# A nanobody against a 2Fe-2S ferredoxin-type domain-containing protein

Target sequence: MKIVVADRDGVAHELDAVEGWRVMEIVRAHGVKLGAECGGSSVCGECRVRVAPEWQNKLHEPRDEELDRLDEHLAGDDERLSCQLIFSEELNGLTLSLPDAA

Starting nanobody: EVQLVESGGGLVQPGGSLRLSCAASGRFSNINMMGWYRQAPGKGRELVAGISYRSGETGYADSVKGRFTISRDNAKNTLYLQMNSLRPEDTAVYYCAFLALYYEGGYPYPVDYWGQGTLVTVSS

The two are predicted to dock like this:
């Protein structure tokens, strides 16, 4: 099973994914640069990813804690904290990009 | 209550091997993934290897693929990490972790159980 991540250079990576892993961990395990020094506890907001339009409605709604962290980082409506996304086979092919560093 | 206790860390020369163990005790439910994380000085904690609880499928960070092997012994509630061909950049505190996944109002809510960590130092 796989996810697809476009890095900040616009290069798409097809990354092998394991059920039960946080999406943040899949991305970082393959060497794609993604901040997330909090270890997936949703306290830092550094694991933000942009979700491709066709996938936005296939994800669970974010919890209030996630929304708060996204708001603190002025995240767009299409962004999620990848540490809060748990990979399952229903997300096979999940397509993401990294938000601009600005 | 879930308790995780790591062992097997130590000082080893580059190219050497270590085997880490994680003994789990207590009652645990809703476990989704079991894994080994590491944290080097000044860096965030990172997942090194994981096993899906349900399927038994394993995965590895690219930096350790081919050198590290995660395994479990369900009869003993023990998780292992065999580390071969160790390099200085593998120096870190290694943590065993179990990720449980609960639901509240239909929303997934991950809960991590962590061990205390075991230090691995790779140095000539």
């Amino acid at each position: 099973m796989k996810i697809v991540v476009a890095d900040r250079d616009g290069v798409a990576h097809e990354l092998d994914a394991v059920e039960g892993w946080r999406v943040m961990e899949i991305v970082r395990a393959h060497g794609v640069k993604l901040g997330a020094e909090c270890g997936g506890s949703s306290v830092c907001g550094e694991c933000r990813v942009r979700v491709a339009p066709e996938w936005q409605n296939k994800l669970h709604e974010p919890r209030d804690e996630e929304l708060d962290r996204l708001d603190e980082h002025l995240a767009g409506d299409d962004e999620r904290l990848s540490c809060q996304l748990i990979f399952s086979e229903e997300l096979n092919g999940l397509t993401l990009s990294l938000p601009d560093a600005a | 209550e879930v308790q995780l206790v790591e062992s097997g860390g130590g000082l080893v020369q580059p190219g050497g091997s270590l085997r880490l163990s994680c003994a789990a005790s207590g009652r645990f439910s809703n476990i989704n993934m079991m894994g080994w994380y590491r944290q080097a000085p000044g860096k965030g904690r990172e997942l090194v290897a994981g096993i899906s609880y349900r399927s038994g499928e394993t995965g590895y960070a690219d930096s350790v693929k081919g050198r590290f092997t995660i395994s479990r012994d369900n009869a003993k509630n023990t998780l292992y990490l065999q580390m071969n061909s160790l390099r200085p950049e593998d120096t870190a505190v290694y943590y065993c972790a179990f990720l449980a996944l609960y639901y509240e109002g239909g929303y997934p809510y991950p809960v991590d159980y962590w061990g205390q960590g075991t230090l691995v130092t790779v140095s000539s």

The site spans target loops and helices. The nanobody's CDR1 and CDR2 loops meet target Val18 through Trp21, its framework meets target Trp21, Glu25, Ala29 and His30, and CDR3 reaches target Arg22, His60, Glu61, Arg63 and Ile86. Numbering runs sequentially along each chain, without an antibody scheme.

All structures and outcomes here are computed predictions, not laboratory measurements. Each mutant alters the incumbent, the best nanobody so far, and its replacements are kept only where stated.

## CDR3 and the CDR2 edge

Problem: What follows from changing proline 108 to lysine and aspartate 112 to tryptophan?

Solution: Predicted binding is much weaker. Pro108 lay against target His60 and Asp112 formed a salt bridge with target Arg22. The mutant cannot be placed reliably, and neither replacement can be blamed alone.

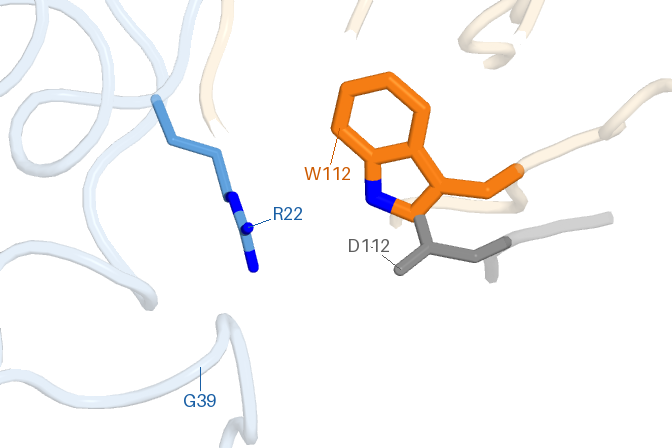
Aspartate 112 to tryptophan near target Arg22 and Gly39, with the old side chain gray, the new orange and target residues blue. The close-ups each come from a single predicted structure, whose polar contacts are dashed; the text follows the consensus of the predictions, so the two can differ.

Problem: How does aspartate 112 to leucine fare?

Solution: It is expected to help, and becomes the incumbent. Leu112 only grazes target Arg22, giving up the salt bridge, while binder Pro110 gains contact with target Ile86. That nonpolar packing may be worth more than the charge pair.

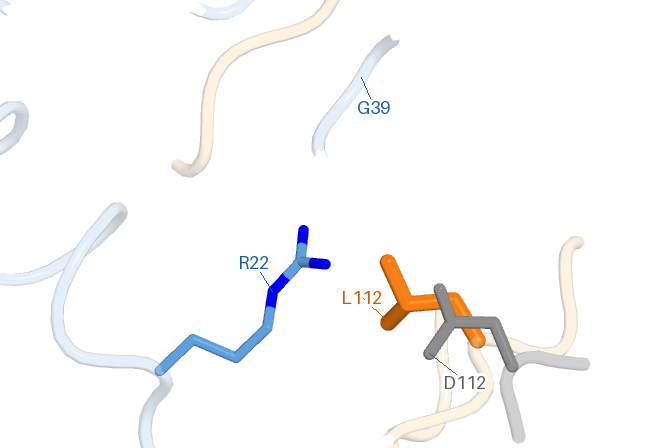
Aspartate 112 to leucine near target Arg22 and Gly39.

Problem: What does serine 52 to lysine do in CDR2?

Solution: It is predicted to diminish binding sharply. Lysine rests against target Glu19 and Gly20 but lacks serine's hydrogen bond to the Glu19 backbone. Despite gains elsewhere, binder Arg54 also loses its salt bridge to Glu19, suggesting that the longer chain disrupts this polar cluster.

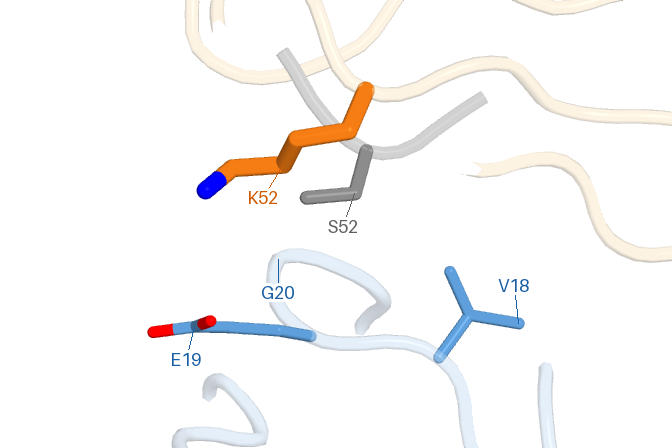
Serine 52 to lysine beside target Val18, Glu19 and Gly20.

Problem: What about serine 52 to tyrosine with proline 108 to tyrosine?

Solution: This mutant is a far poorer predicted binder, with no dependable placement. Bulky rings replace small residues that met target Glu19 and His60, so crowding at either spot is plausible.

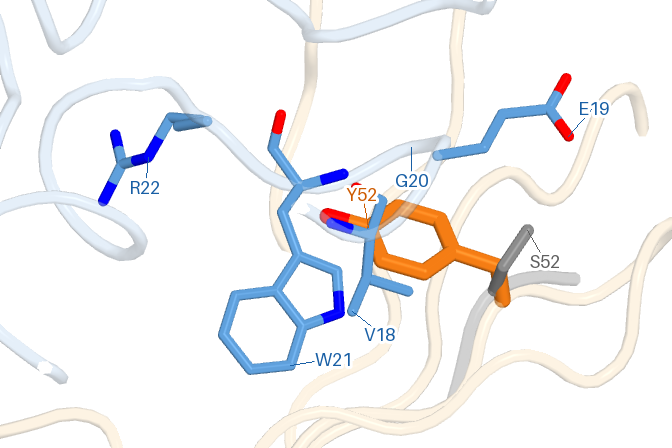
Serine 52 to tyrosine, overlaid on the earlier pose, with target Val18 through Arg22.

## Along CDR3

Problem: How do glutamate 104 to lysine and proline 108 to threonine perform together?

Solution: They are expected to hurt. Position 104 loses its salt bridge to target Arg63, Thr108 scarcely reaches target His60, and binder Pro110 leaves target Arg22. Removing a like charge near target Glu65 apparently does not compensate.

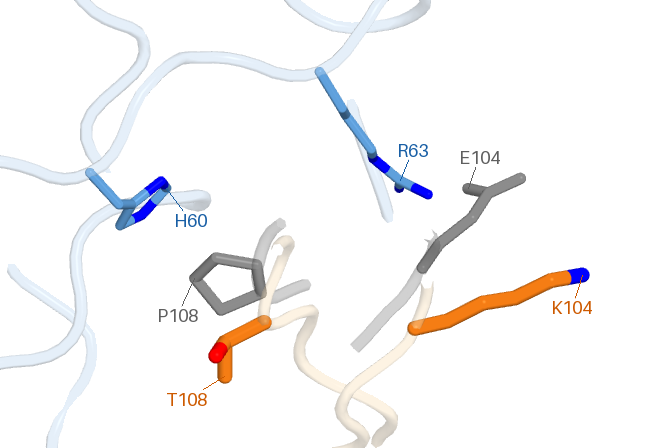
Glutamate 104 to lysine and proline 108 to threonine, with target His60 and Arg63.

Problem: What is the effect of valine 111 to tyrosine?

Solution: Predicted binding is essentially unchanged, and valine stays. Neither side chain makes lasting contact with the target.

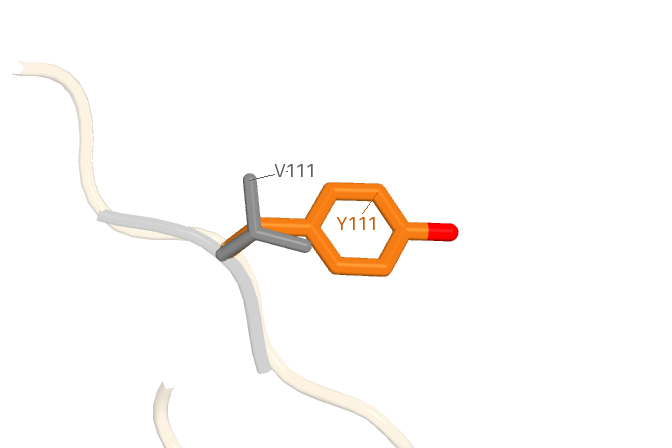
Valine 111 to tyrosine, with no target residue near enough to draw.

Problem: What comes of leucine 99 to phenylalanine plus glutamate 104 to arginine?

Solution: The mutant is predicted to bind far more weakly, and its position is uncertain. Leu99 lay against target Arg22, and Glu104 paired with target Arg63. Extra bulk at the first or charge repulsion at the second could be responsible.

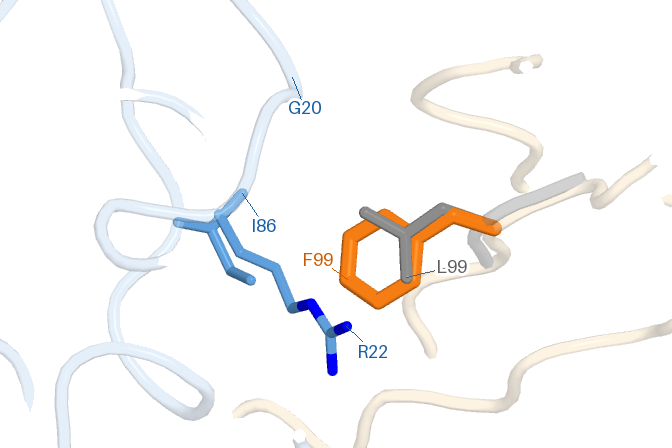
Leucine 99 to phenylalanine among target Gly20, Arg22 and Ile86.

## Around the target loop from Val18 to Arg22

Problem: How does threonine 58 to proline affect the design?

Solution: It is predicted to boost binding and joins the incumbent. Both residues merely brush target Val18, though binder Met33 gains contact with target Gly20. Proline may stiffen CDR2 in a useful shape, but its own contacts do not explain the gain.

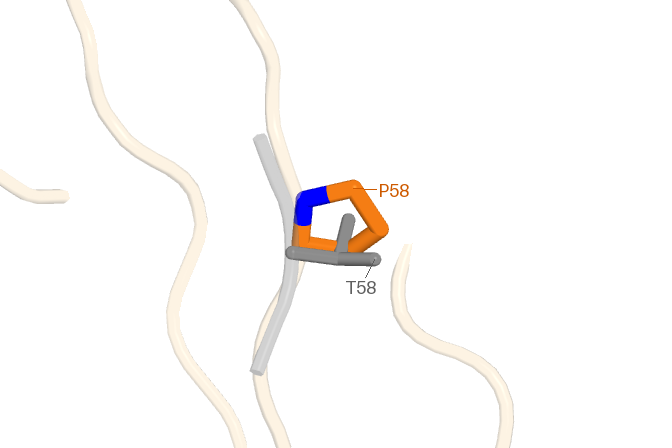
Threonine 58 to proline, with no target residue near enough to draw.

Problem: What happens with proline 110 to arginine in CDR3?

Solution: Predicted binding stays about level, so proline remains. It touched target Arg22, Gln84 and Ile86. Arginine forms a salt bridge with target Glu25 and a hydrogen bond to the target Gly20 backbone, but sits against the like-charged Arg22. The nanobody shifts, trading other contacts and losing Ser52's bond to target Glu19, so gains and losses seem to cancel.

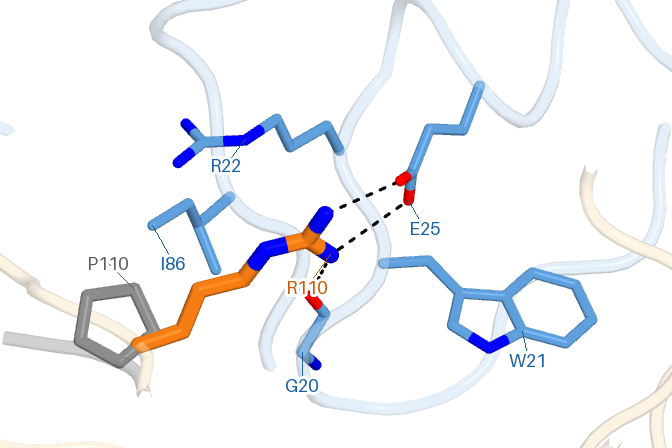
Proline 110 to arginine, the old binder overlaid on the new pose, with target Gly20, Arg22, Glu25 and Ile86.

Problem: What does glycine 50 to tyrosine do in CDR2?

Solution: It is expected to hurt badly. Glycine hardly met target Trp21, whereas tyrosine contacts target Trp21 and Val18 and hydrogen-bonds to the latter's backbone. Binder Lys65 also pairs with target Asp16. However, binder Ser52 loses its bond to the target Glu19 backbone, perhaps because the ring disturbs a close fit.

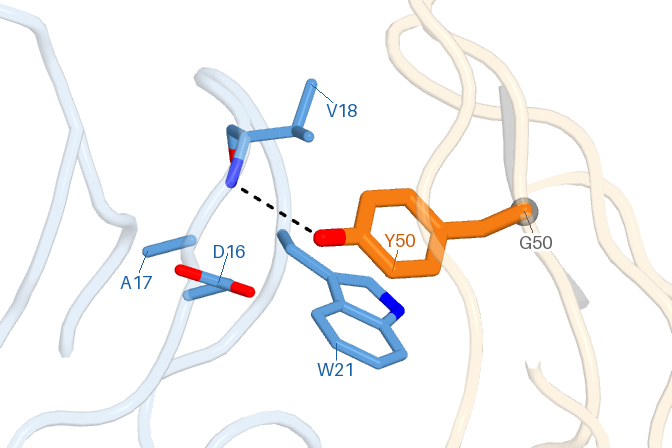
Glycine 50 to tyrosine near target Asp16, Val18 and Trp21.

Problem: How does methionine 33 to alanine fare in CDR1?

Solution: Predicted binding is weaker. Alanine still touches target Gly20 but cannot reach target Trp21, and binder Glu57 leaves target Val18. New polar contacts elsewhere apparently cannot replace methionine's packing against the aromatic ring.

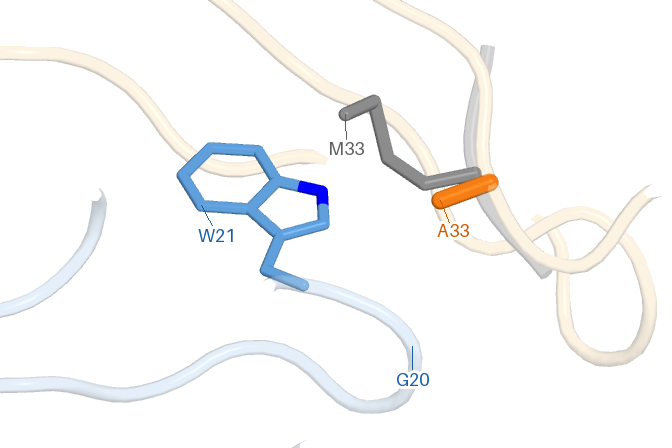
Methionine 33 to alanine beside target Gly20 and Trp21.

Problem: What results from serine 52 to arginine?

Solution: The mutant is a much poorer predicted binder. Arginine gains a salt bridge with target Glu19 but forfeits the bond to its backbone, and binder Met33 parts from target Trp21. As with lysine, fit seems to matter more than complementary charge.

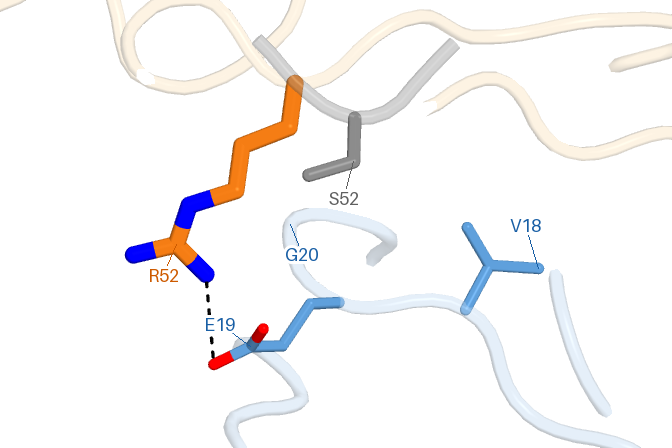
Serine 52 to arginine beside target Val18, Glu19 and Gly20.

Problem: What about methionine 33 to asparagine?

Solution: It is predicted to diminish binding greatly. Like alanine, this shorter, polar residue keeps target Gly20 and loses target Trp21. Binder Ser52 also loses its bond to the target Glu19 backbone, which may explain the larger penalty.

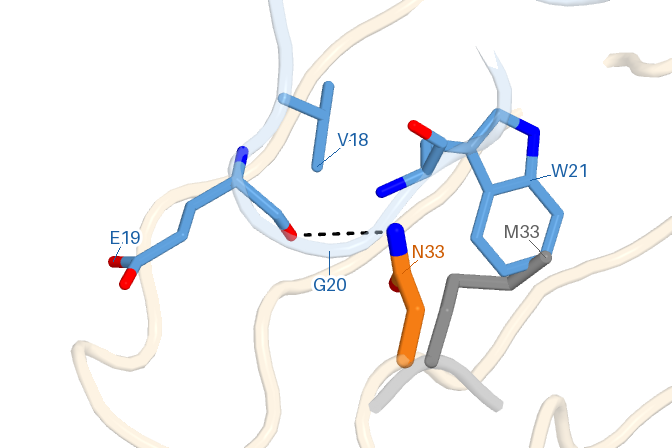
Methionine 33 to asparagine with target Val18 through Trp21.

Problem: How does glycine 50 to proline combine with leucine 99 to lysine?

Solution: Predicted binding is far weaker, and no trustworthy arrangement emerges. Proline could distort the backbone near target Trp21, while lysine brings positive charge where leucine touched target Arg22 and Ile86. Their effects cannot be separated.

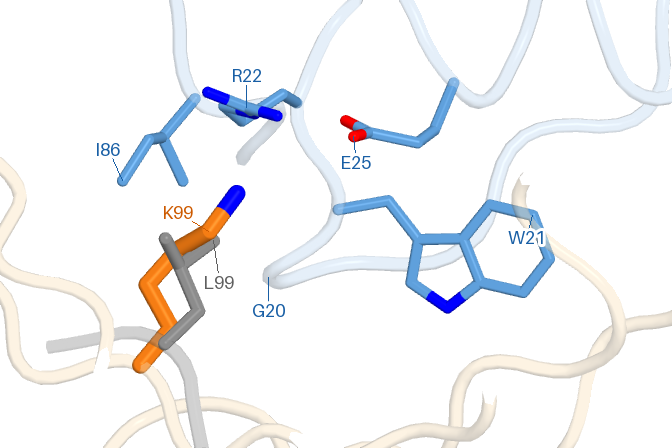
Leucine 99 to lysine, overlaid on the earlier pose, near target Arg22, Glu25 and Ile86.

Problem: What follows from glycine 50 to aspartate?

Solution: This is expected to hurt severely. The complex is too uncertain to supply contacts, but a charged group may be hard to accommodate beside target Trp21.

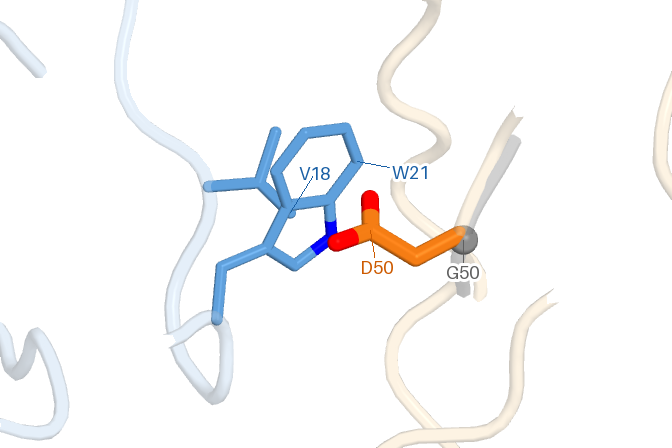
Glycine 50 to aspartate, overlaid on the earlier pose, with target Val18 and Trp21.

Problem: What do glycine 59 to lysine and leucine 99 to isoleucine do together?

Solution: The mutant is predicted to bind much more weakly and lacks a convincing pose. Gly59 in CDR2 skimmed target Val18 and Trp21, where lysine may not fit. Isoleucine's different branching could also upset packing with target Arg22 and Ile86.

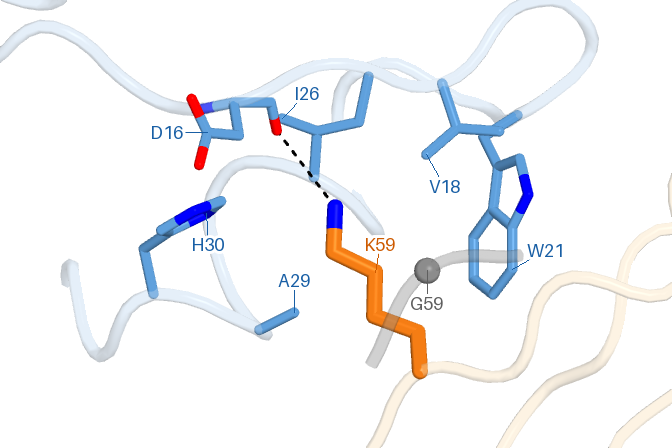
Glycine 59 to lysine near target Val18, Trp21 and His30.

Problem: How does glycine 50 to asparagine perform?

Solution: Predicted binding is much weaker. Asparagine hydrogen-bonds to target Trp21, but the nanobody shifts. Its framework gains contacts at target Arg28 and Gly39 while CDR1 loses packing on target Gly20 and Trp21. Three unlike single replacements suggest that position 50 has little room for a side chain.

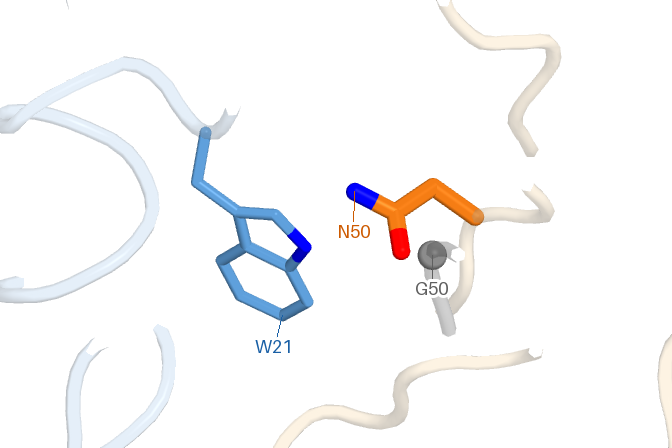
Glycine 50 to asparagine beside target Trp21.

## CDR1 and the target loop around Pro62

Problem: What comes of asparagine 32 to threonine with tyrosine 107 to arginine?

Solution: The mutant is predicted to bind more tightly and becomes the incumbent. Thr32 retains packing with target Gly20 and Ile86 and adds a hydrogen bond to the Gly20 backbone. In CDR3, Arg107 retains target Glu61 and Arg63 and adds one to the target Pro62 backbone. Binder Met33 leaves Gly20. Either replacement, or both, could supply the gain.

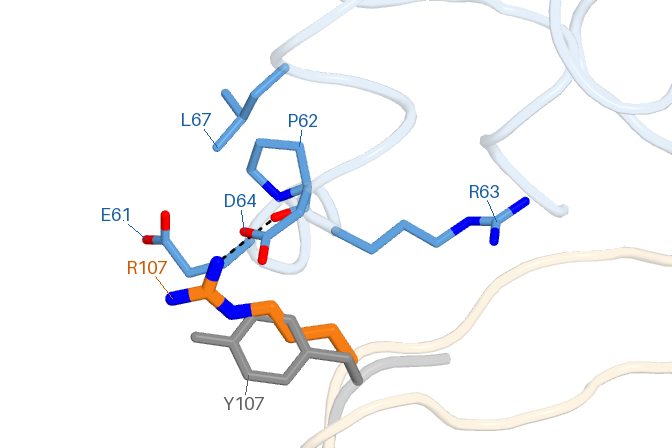
Tyrosine 107 to arginine near target Glu61, Pro62 and Arg63.

## The whole interface

The best design is a far better predicted binder than the start. It carries aspartate 112 to leucine, threonine 58 to proline, asparagine 32 to threonine and tyrosine 107 to arginine.

Final nanobody: EVQLVESGGGLVQPGGSLRLSCAASGRFSNITMMGWYRQAPGKGRELVAGISYRSGEPGYADSVKGRFTISRDNAKNTLYLQMNSLRPEDTAVYYCAFLALYYEGGRPYPVLYWGQGTLVTVSS

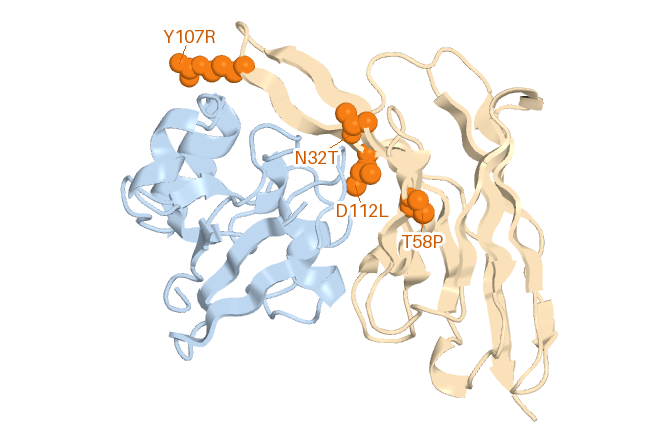
The final complex, with the target pale blue, the binder pale orange and side chains that differ from the start as orange spheres.

The predictions favor a close fit around target Glu19 through Trp21: glycine at binder position 50, a small hydrogen-bonding serine at 52, and a long nonpolar methionine at 33. Proline is favored over threonine at 58, and leucine over aspartate at 112. Binder Thr32 and Arg107, both reaching target backbone, are supported as a pair.

In the modelled CDR3, nonpolar Leu99, Leu101 and Pro110 cover target Ile86, Glu104 pairs with target Arg63, and Pro108 meets target His60, though positions 99, 104 and 108 change only in double mutants. Binder Tyr37, Arg54 and Asp62 supply polar contacts whose importance is untested.

The predictions argue against adding a side chain at 50, placing long basic residues at 52 or shortening 33. New contacts appear to be worth little when they cost the fit against this target loop.